# A minibinder interface on a DinB-like domain

The binder covers a patch of helices, loops and short strands on a DinB-like domain-containing protein from a Planctomycetota bacterium. Tryptophans and tyrosines lie across this surface, with charged side chains around them.

Target sequence: MFTKAAFIKSLKTEAKIIKHLATQVPAGQLDYKPTPAQRSTIDLLRYLTTGGITSAIFATTGTWDHWEKLDAEAKKVDLATFAKAMDRQTKAIEKLLAKETDKTLQKKMIKTWGGEKVTLGEGLIVMVLNQFVAYRTQLFLYAKASGASHIGTSDLWRGKAAKPKKAAASG

Starting binder, 83 residues: MTVSEAMNLLWNLSQNSPNKKVFQRLQQLLILKIMEAASPEDMADLKRIVNSPEVKSDPEAVEAIRVIGDFFFDDPDFLERLQ

Folding the sequences together gives this model.
Amino acid sequence: MFTKAAFIKSLKTEAKIIKHLATQVPAGQLDYKPTPAQRSTIDLLRYLTTGGITSAIFATTGTWDHWEKLDAEAKKVDLATFAKAMDRQTKAIEKLLAKETDKTLQKKMIKTWGGEKVTLGEGLIVMVLNQFVAYRTQLFLYAKASGASHIGTSDLWRGKAAKPKKAAASG
Amino acid sequence: MTVSEAMNLLWNLSQNSPNKKVFQRLQQLLILKIMEAASPEDMADLKRIVNSPEVKSDPEAVEAIRVIGDFFFDDPDFLERLQ
């Protein structure tokens, strides 16, 4: 059974990894774009500070309110403030869901972006959690492609640098 | 028009318009592009829908698409590029 506690834990885990990956963005590469059609690294980071809460508001209320305020705050975000902005978003999502229960996640019907009727729990997965998972992977590839060639599975899945378990005698 | 008003307008059309199926697909495709998840086939569909009589005949929907393009894609000519 997918619970509110499981959703919040998963979201916090994604945010933790995202915060780590942001620290791996190479110096001077914030304007990197993998293609002209995609956000730059700094724009992806800024979007990440708002995409979750706007989608959670939509899932719970059916509206896209607050974009202007959230965008104004996001535009102020840089690498030094990114972690705090992600924490503010996670706390805001937790607060937004404070009145929801495991029963409302299972029983309350909402519509997705495309108008498909789903439970609130399903909507939070597909519109909020999956968004973080996708952008976590995108941010990993952005950092790696723009110069952080050293990052790998530990950075992507555990949110931390790989630990040398045992240094070889040759170093 | 603000981006919140644009998003809400297109959402309202997708739920309440006599042409809601067209606006449902439009809303879905714009979200996919905002998420950088639109395939080449999705972008072809977006171009087709933006040029459809239902969308072109709705000046507020047209303006909402411009607002969304400027806000999310930094492209004030987004609509014209699809036309």

All structures and changes in binding described here are computed, and none is measured. Each trial makes substitutions in the running best, initially the starting binder, and is compared with it.

## The Arg39 loop and the central tryptophans

Trial 1 puts alanine in place of Val3 and aspartate in place of Glu36, for a large predicted advantage over the starting binder. In the first helix, Ala3 stays against the target's Glu68 but leaves Trp67, which the binder's Met7 now touches. Asp36, in the loop after the second helix, keeps the salt bridge to the target's Arg39 while giving up a hydrogen bond to Gln138. Shorter side chains may let the binder settle closer, though neither can be credited alone. Both carry forward.

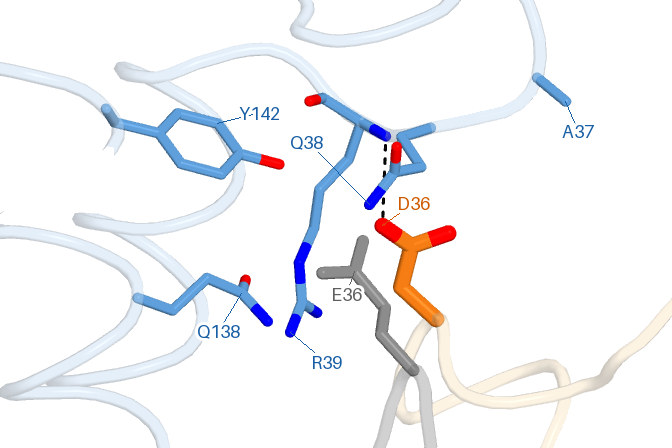
Aspartate in place of Glu36 near the target's Gln38, Arg39 and Gln138, with the old side chain gray, the new one orange and target residues blue. These views use one predicted model apiece and draw its polar contacts as dashes; the text counts only contacts that most of the models share.

In trial 2, lysine in place of Met35 likely wins on binding. At the end of the second helix, methionine packs on the target's Trp113, Gln131 and Tyr135. Lysine keeps the Trp113 contact and the backbone hydrogen bonds to Arg39 and Tyr135, and it both packs on and hydrogen-bonds to Tyr47. A slender chain with a polar tip appears to suit this aromatic but partly polar site. Lys35 joins the running best.

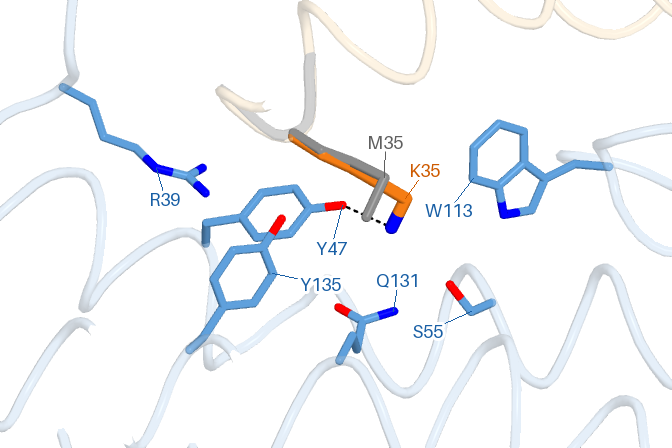
Lysine in place of Met35 among the target's Tyr47, Trp113, Gln131 and Tyr135.

Trial 3 combines leucine in place of Ile31 with glutamine in place of Lys35, which reduces predicted binding. Leu31 retains the packing on the target's Trp64 and Trp113 and adds Trp67. Gln35 keeps only its backbone bonds, losing Tyr47 and Trp113, so its shorter reach is a plausible cause. Neither is kept.

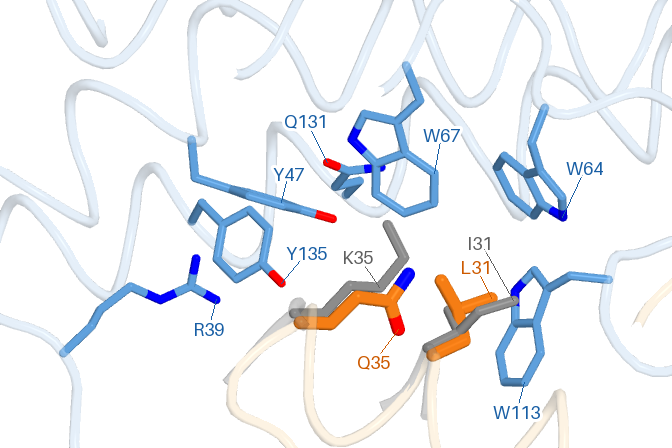
Leucine in place of Ile31 and glutamine in place of Lys35, with the target's Tyr47, Trp64, Trp67 and Trp113.

## The second helix and its surroundings

The trial 4 variant, with phenylalanine in place of Gln27, is seemingly a weaker binder as modelled. Midway along the second helix, Gln27 hydrogen-bonds to the backbone of the target's Trp113. The ring packs on Trp64 instead, and the binder's Gln24 also loses its bond to Trp113. In this setting, the new packing apparently does not repay the lost bonds, and Gln27 stays.

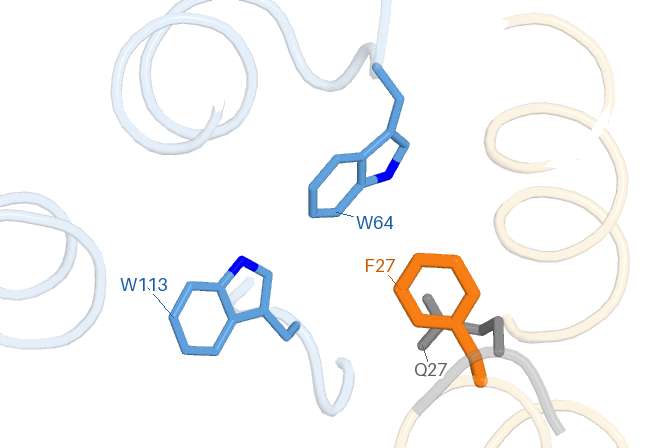
Phenylalanine in place of Gln27, with the target's Trp64 and Trp113.

Trial 5 introduces serine in place of Ala3, glutamate in place of Asp36 and tryptophan in place of Phe71, and predicted binding moves sharply downward. Ser3 trades packing on the target's Glu68 for another hydrogen bond, and Glu36 makes the same contacts as aspartate. In the fifth helix, Trp71 gains contacts with the target's Asp71 and Ala72 but loses the backbone bond to Lys75. These changes do not explain so large a drop. The variant is discarded.

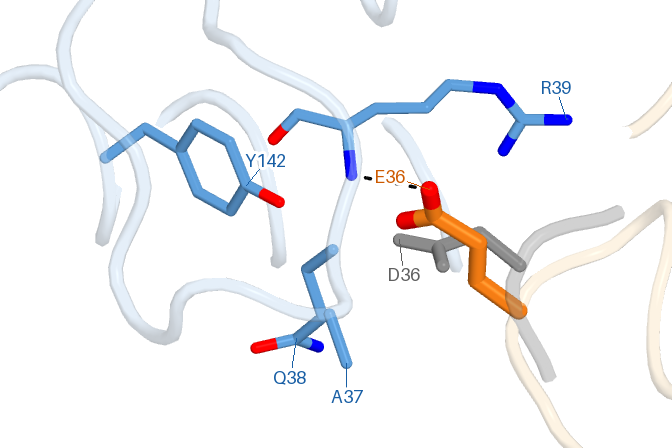
Glutamate in place of Asp36 beside the target's Gln38 and Arg39.

With serine in place of Gln28 and leucine in place of Ile34, trial 6 leaves a large predicted advantage with the running best. Gln28 packs on the target's Trp113 and bonds to the Gly114 backbone, whereas serine scarcely reaches either. The binder's Gln24 loses its bonds to that loop too. Leu34 keeps the Trp67 contact and adds a backbone bond to Arg39, so the loosened loop contact is the likelier cause.

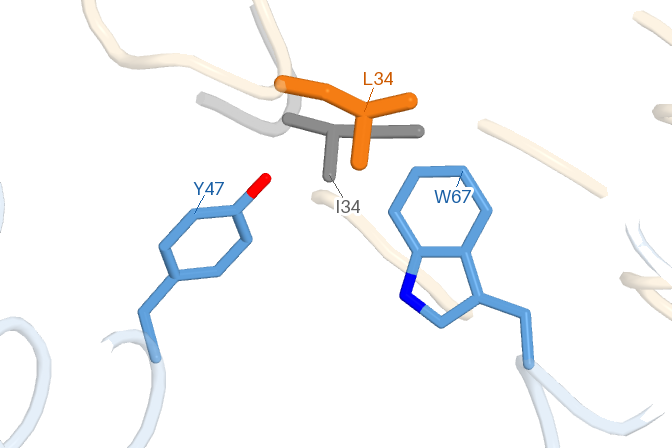
Leucine in place of Ile34, with the target's Tyr47 and Trp67.

Trial 7 places aspartate in place of Gln27, leucine in place of Lys35 and asparagine in place of Phe71, and likely loses heavily on binding. The complex cannot be modelled reliably, so the new contacts are unknown. Leucine cannot reproduce lysine's hydrogen bond to the target's Tyr47, and aspartate cannot donate one to the Trp113 backbone. Either could matter, and nothing is retained.

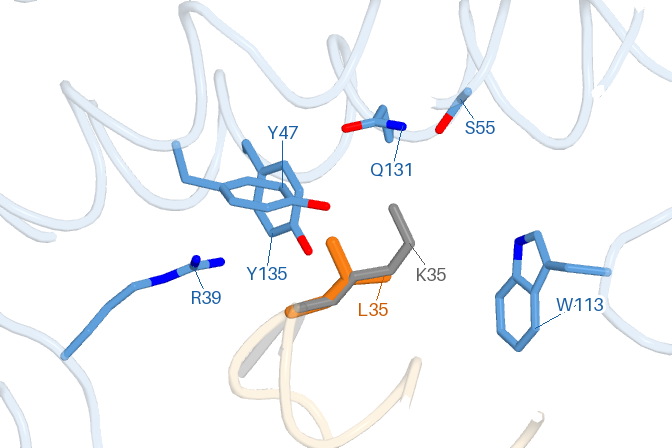
Leucine in place of Lys35, laid onto the earlier design's pose near the target's Tyr47, Trp113 and Tyr135.

In trial 8, arginine in place of Ser4 and tryptophan in place of Lys35 greatly reduce predicted binding. No dependable arrangement of the two proteins emerges. Ser4 normally bonds to the target's backbone at Trp64, Trp67 and Glu68, a close approach that may leave no room for arginine. Tryptophan may similarly crowd the lysine site. Both are dropped.

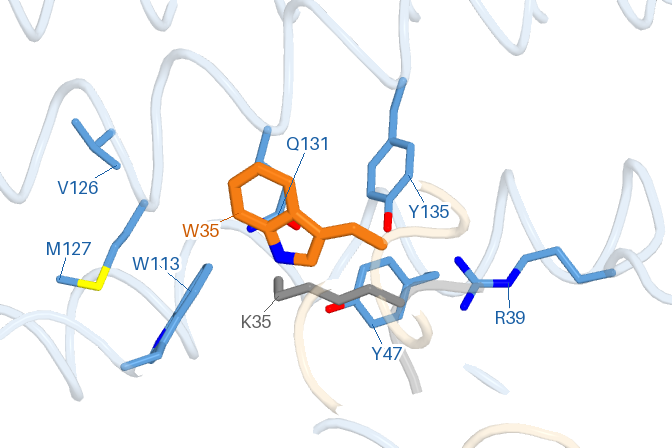
Tryptophan in place of Lys35 among the target's Tyr47, Trp113, Gln131 and Tyr135.

## The target helix bearing Trp67 and Glu68

Modelled with lysine in place of Phe71, the trial 9 variant appears a much weaker binder. Phenylalanine packs on the target's Glu68 and Asp71, while lysine only grazes Asp71 and Lys75 and forms no salt bridge. Farther away, the binder's Gln24 and Gln27 lose their bonds to the Trp113 loop, suggesting that the whole binder shifts in this variant. Phe71 stays.

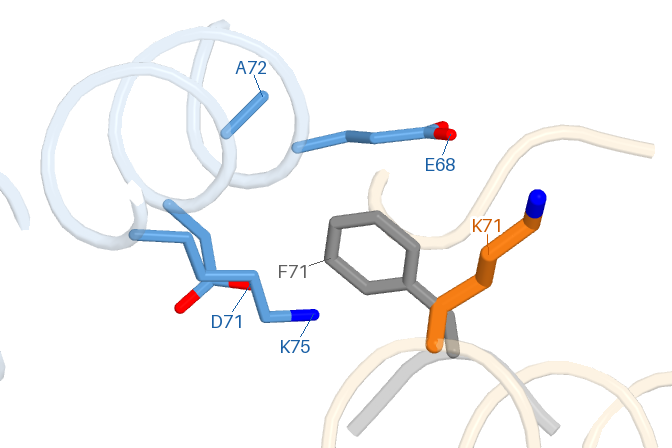
Lysine in place of the binder's Phe71, with the target's Glu68, Asp71 and Lys75.

Trial 10 brings aspartate in place of Gln15, tyrosine in place of Ile31 and lysine in place of Phe72, and the predicted direction is steeply downward. Asp15 and Lys72 form salt bridges with the target's Lys111 and Asp71, respectively. However, Tyr31 loses the target's Trp64, the binder's Trp11 leaves Lys111, and Gln24 releases the Trp113 loop. Exposed charge pairs apparently cannot offset these losses, and none is adopted.

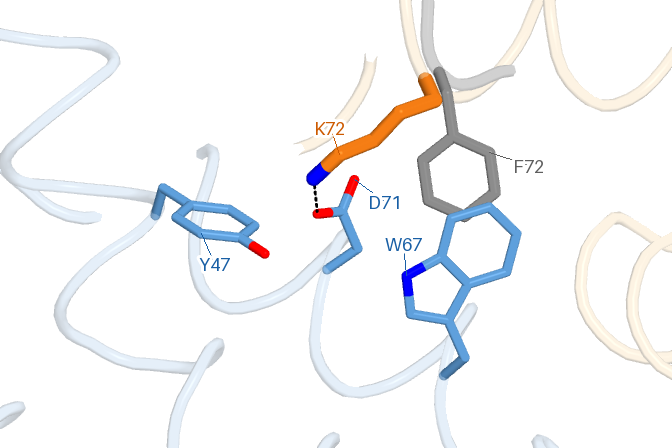
Lysine in place of Phe72 near the target's Trp67 and Asp71.

For trial 11, with methionine in place of Ser4, tryptophan in place of Gln24 and glycine in place of Asp36, the predicted advantage lies firmly with the running best. The binder's position is too uncertain to assign contacts. The substitutions remove the serine hydroxyl, the amide that bonds to the target's Trp113 loop and the acid that pairs with Arg39, and their costs cannot be separated.

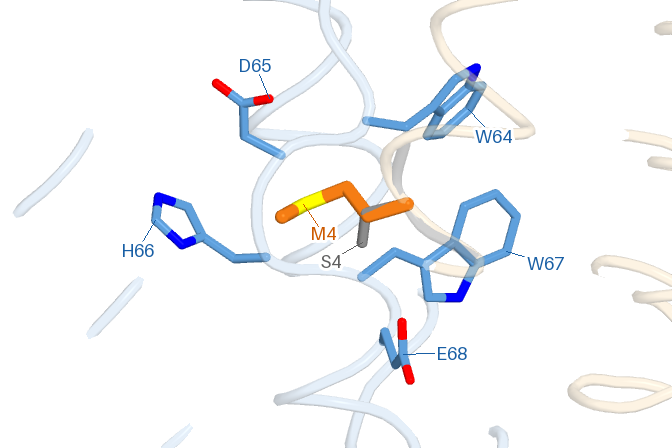
Methionine in place of Ser4, laid onto the earlier design's pose beside the target's Trp64, Trp67 and Glu68.

Trial 12, with glutamine in place of Ala3, glycine in place of Gln28 and asparagine in place of Phe71, likely loses by a wide margin on binding. Gln3 leaves the target's Glu68 to bond with Asp71, Gly28 has no stable contact, and Asn71 only brushes Lys75. Packing thus thins at both the Glu68 helix and the Trp113 loop, and glycine may also destabilize the second helix. The running best stands.

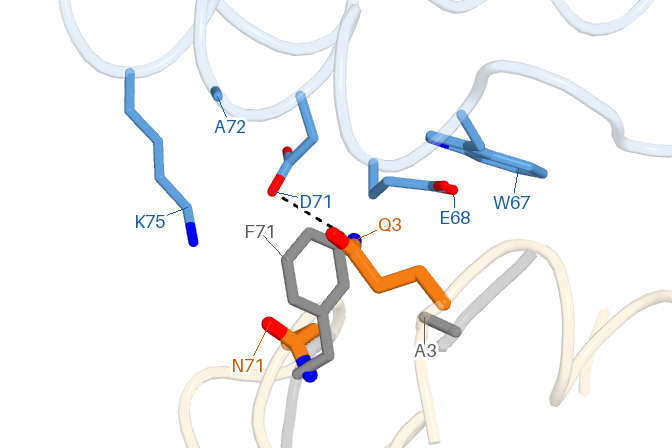
Glutamine in place of Ala3 and asparagine in place of Phe71, with the target's Glu68, Asp71 and Lys75.

## The Trp113 loop and the flanking contacts

In trial 13, phenylalanine in place of Ile31 and tyrosine in place of Lys35 cut predicted binding sharply. No trustworthy complex results. Both original residues pack on the target's Trp113, one helical turn apart, and rigid rings at both positions may not fit there. Neither is kept.

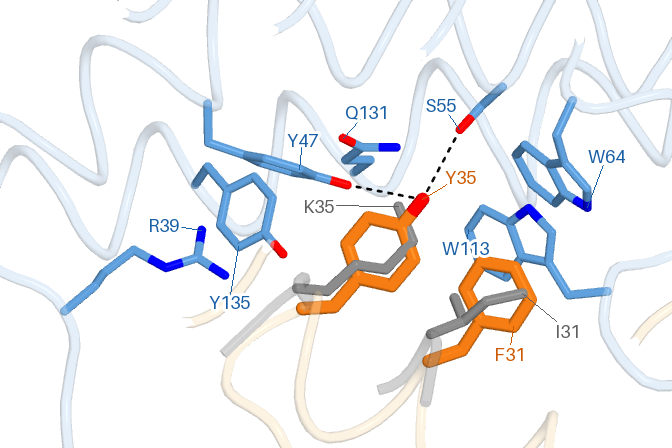
Phenylalanine in place of Ile31 and tyrosine in place of Lys35, with the target's Tyr47, Trp64 and Trp113.

With glutamate in place of Gln27, the trial 14 variant looks far weaker as a binder in the model. Glutamate matches glutamine in size but cannot donate a hydrogen bond to the backbone of the target's Trp113. It bonds to Trp64 instead, and the binder's Gln24 also lets go of the loop. A negative charge seems poorly suited here, and Gln27 remains.

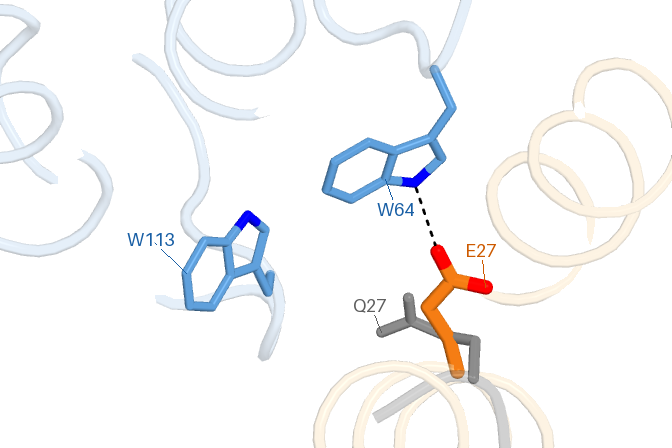
Glutamate in place of Gln27, with the target's Trp64 and Trp113.

Trial 15 has lysine in place of Ala3, leucine in place of Lys35 and glutamate in place of Asp36, and predicted binding heads strongly downward. The model finds no convincing placement. Leu35 and Glu36 each appear in an earlier losing combination, but neither is isolated, and Lys3 adds bulk beside the target's Glu68. The variant is set aside.

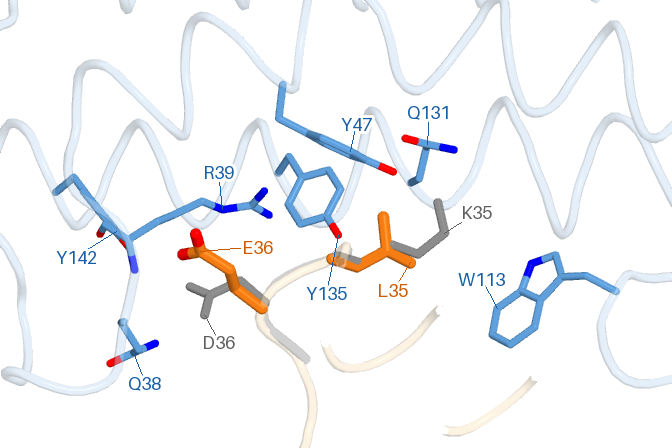
Leucine in place of Lys35 and glutamate in place of Asp36, laid onto the earlier design's pose near the target's Arg39, Tyr47 and Trp113.

In trial 16, histidine in place of Phe71 gives a predicted tie with the running best. Histidine preserves the packing on the target's Glu68 and the backbone bond to Lys75, and hydrogen-bonds to Asp71. The binder's Asp74 gains a salt bridge to Lys75. A similarly sized ring seems an adequate replacement, but Phe71 is retained.

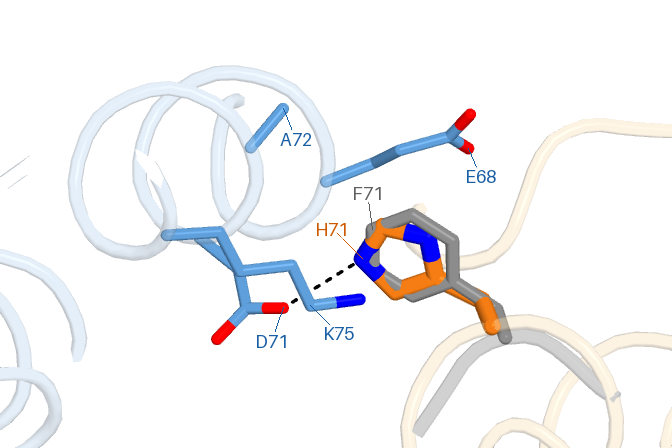
Histidine in place of the binder's Phe71, with the target's Glu68, Asp71 and Lys75.

Trial 17, with leucine in place of Gln24, tyrosine in place of Gln28 and glutamate in place of Asp45, likely wins on binding. The glutamines' hydrogen bonds to the target backbone give way to packing, Leu24 on Gly114 and Gly115, and Tyr28 on Trp113 and Gly114. Glycines leave the backbone exposed, which may suit broad, largely nonpolar side chains. Position 45, in the third helix, makes no lasting target contact in either form. All three carry forward, with the credit unresolved.

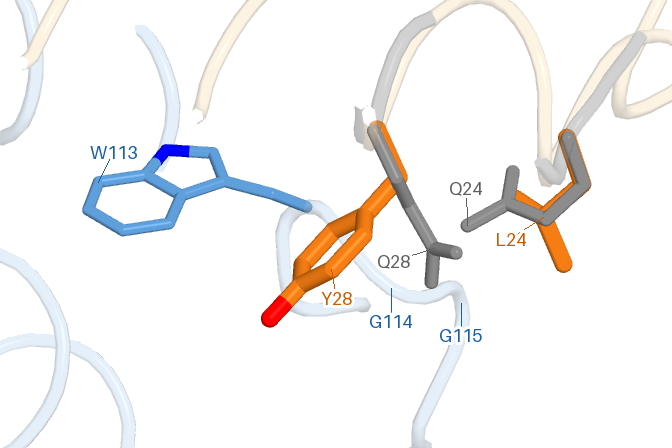
Leucine in place of Gln24 and tyrosine in place of Gln28 beside the target's Trp113, Gly114 and Gly115.

In trial 18, arginine in place of Thr2, phenylalanine in place of Gln27 and lysine in place of Phe71 boost predicted binding. Where threonine hardly reaches the target's Glu68, Arg2 packs on it and forms a salt bridge. Phe27 exchanges a backbone hydrogen bond for packing on the target's Phe58 and Trp113, and Lys71 lies on Trp67, away from Glu68 and Asp71.

Phe27 and Lys71 each lose when tried alone earlier, but here they find different partners. Leu24 and Tyr28 may help seat the ring, or Arg2 may outweigh the costs of the other two. All three are kept.

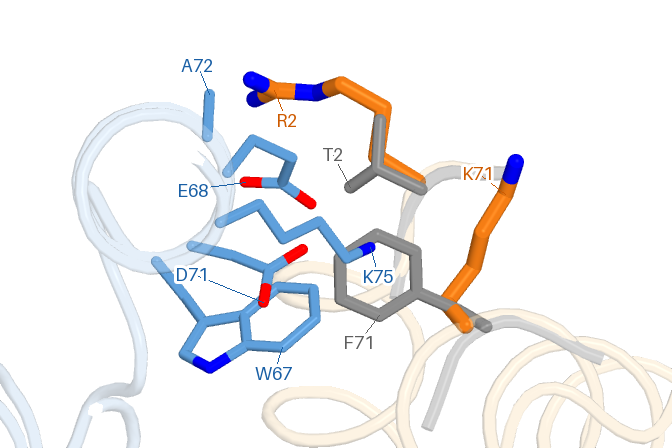
Arginine in place of Thr2 and lysine in place of Phe71, with the target's Trp67, Glu68 and Asp71.

## The interface as a whole

The trial 18 design is the overall best, with a confidently modelled interface and far better predicted binding than the starting binder.

Final binder: MRASEAMNLLWNLSQNSPNKKVFLRLFYLLILKIKDAASPEDMAELKRIVNSPEVKSDPEAVEAIRVIGDKFFDDPDFLERLQ

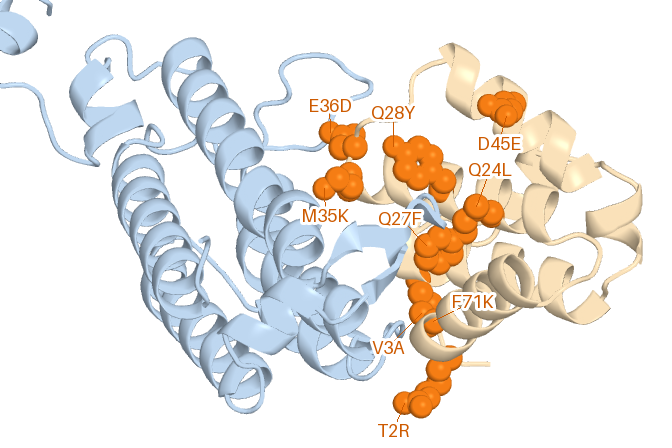
The final complex, with the target pale blue, the binder pale orange and side chains that differ from the start as orange spheres.

The predictions favor nonpolar cover over the target's aromatic center. The binder's Met7, Ile31 and Phe72 cover Trp64, Trp11 and Phe27 meet Phe58, and Leu24, Phe27 and Tyr28 line the Trp113 loop. At one edge, the favored designs have small residues at binder positions 3 and 4, and the best adds arginine at position 2 to pair with the target's Glu68. At the other, they have lysine at position 35 against Trp113 and aspartate at position 36 for Arg39.

The predictions disfavor an acid at position 27. With less certainty, since these occur only in combinations, they also disfavor long side chains at positions 3 and 4, very small ones at 28, and rings at 31 or 35. Phenylalanine at 27 and lysine at 71 are favored only alongside the other substitutions of the final design, and added salt bridges do not appear to make up for lost central packing.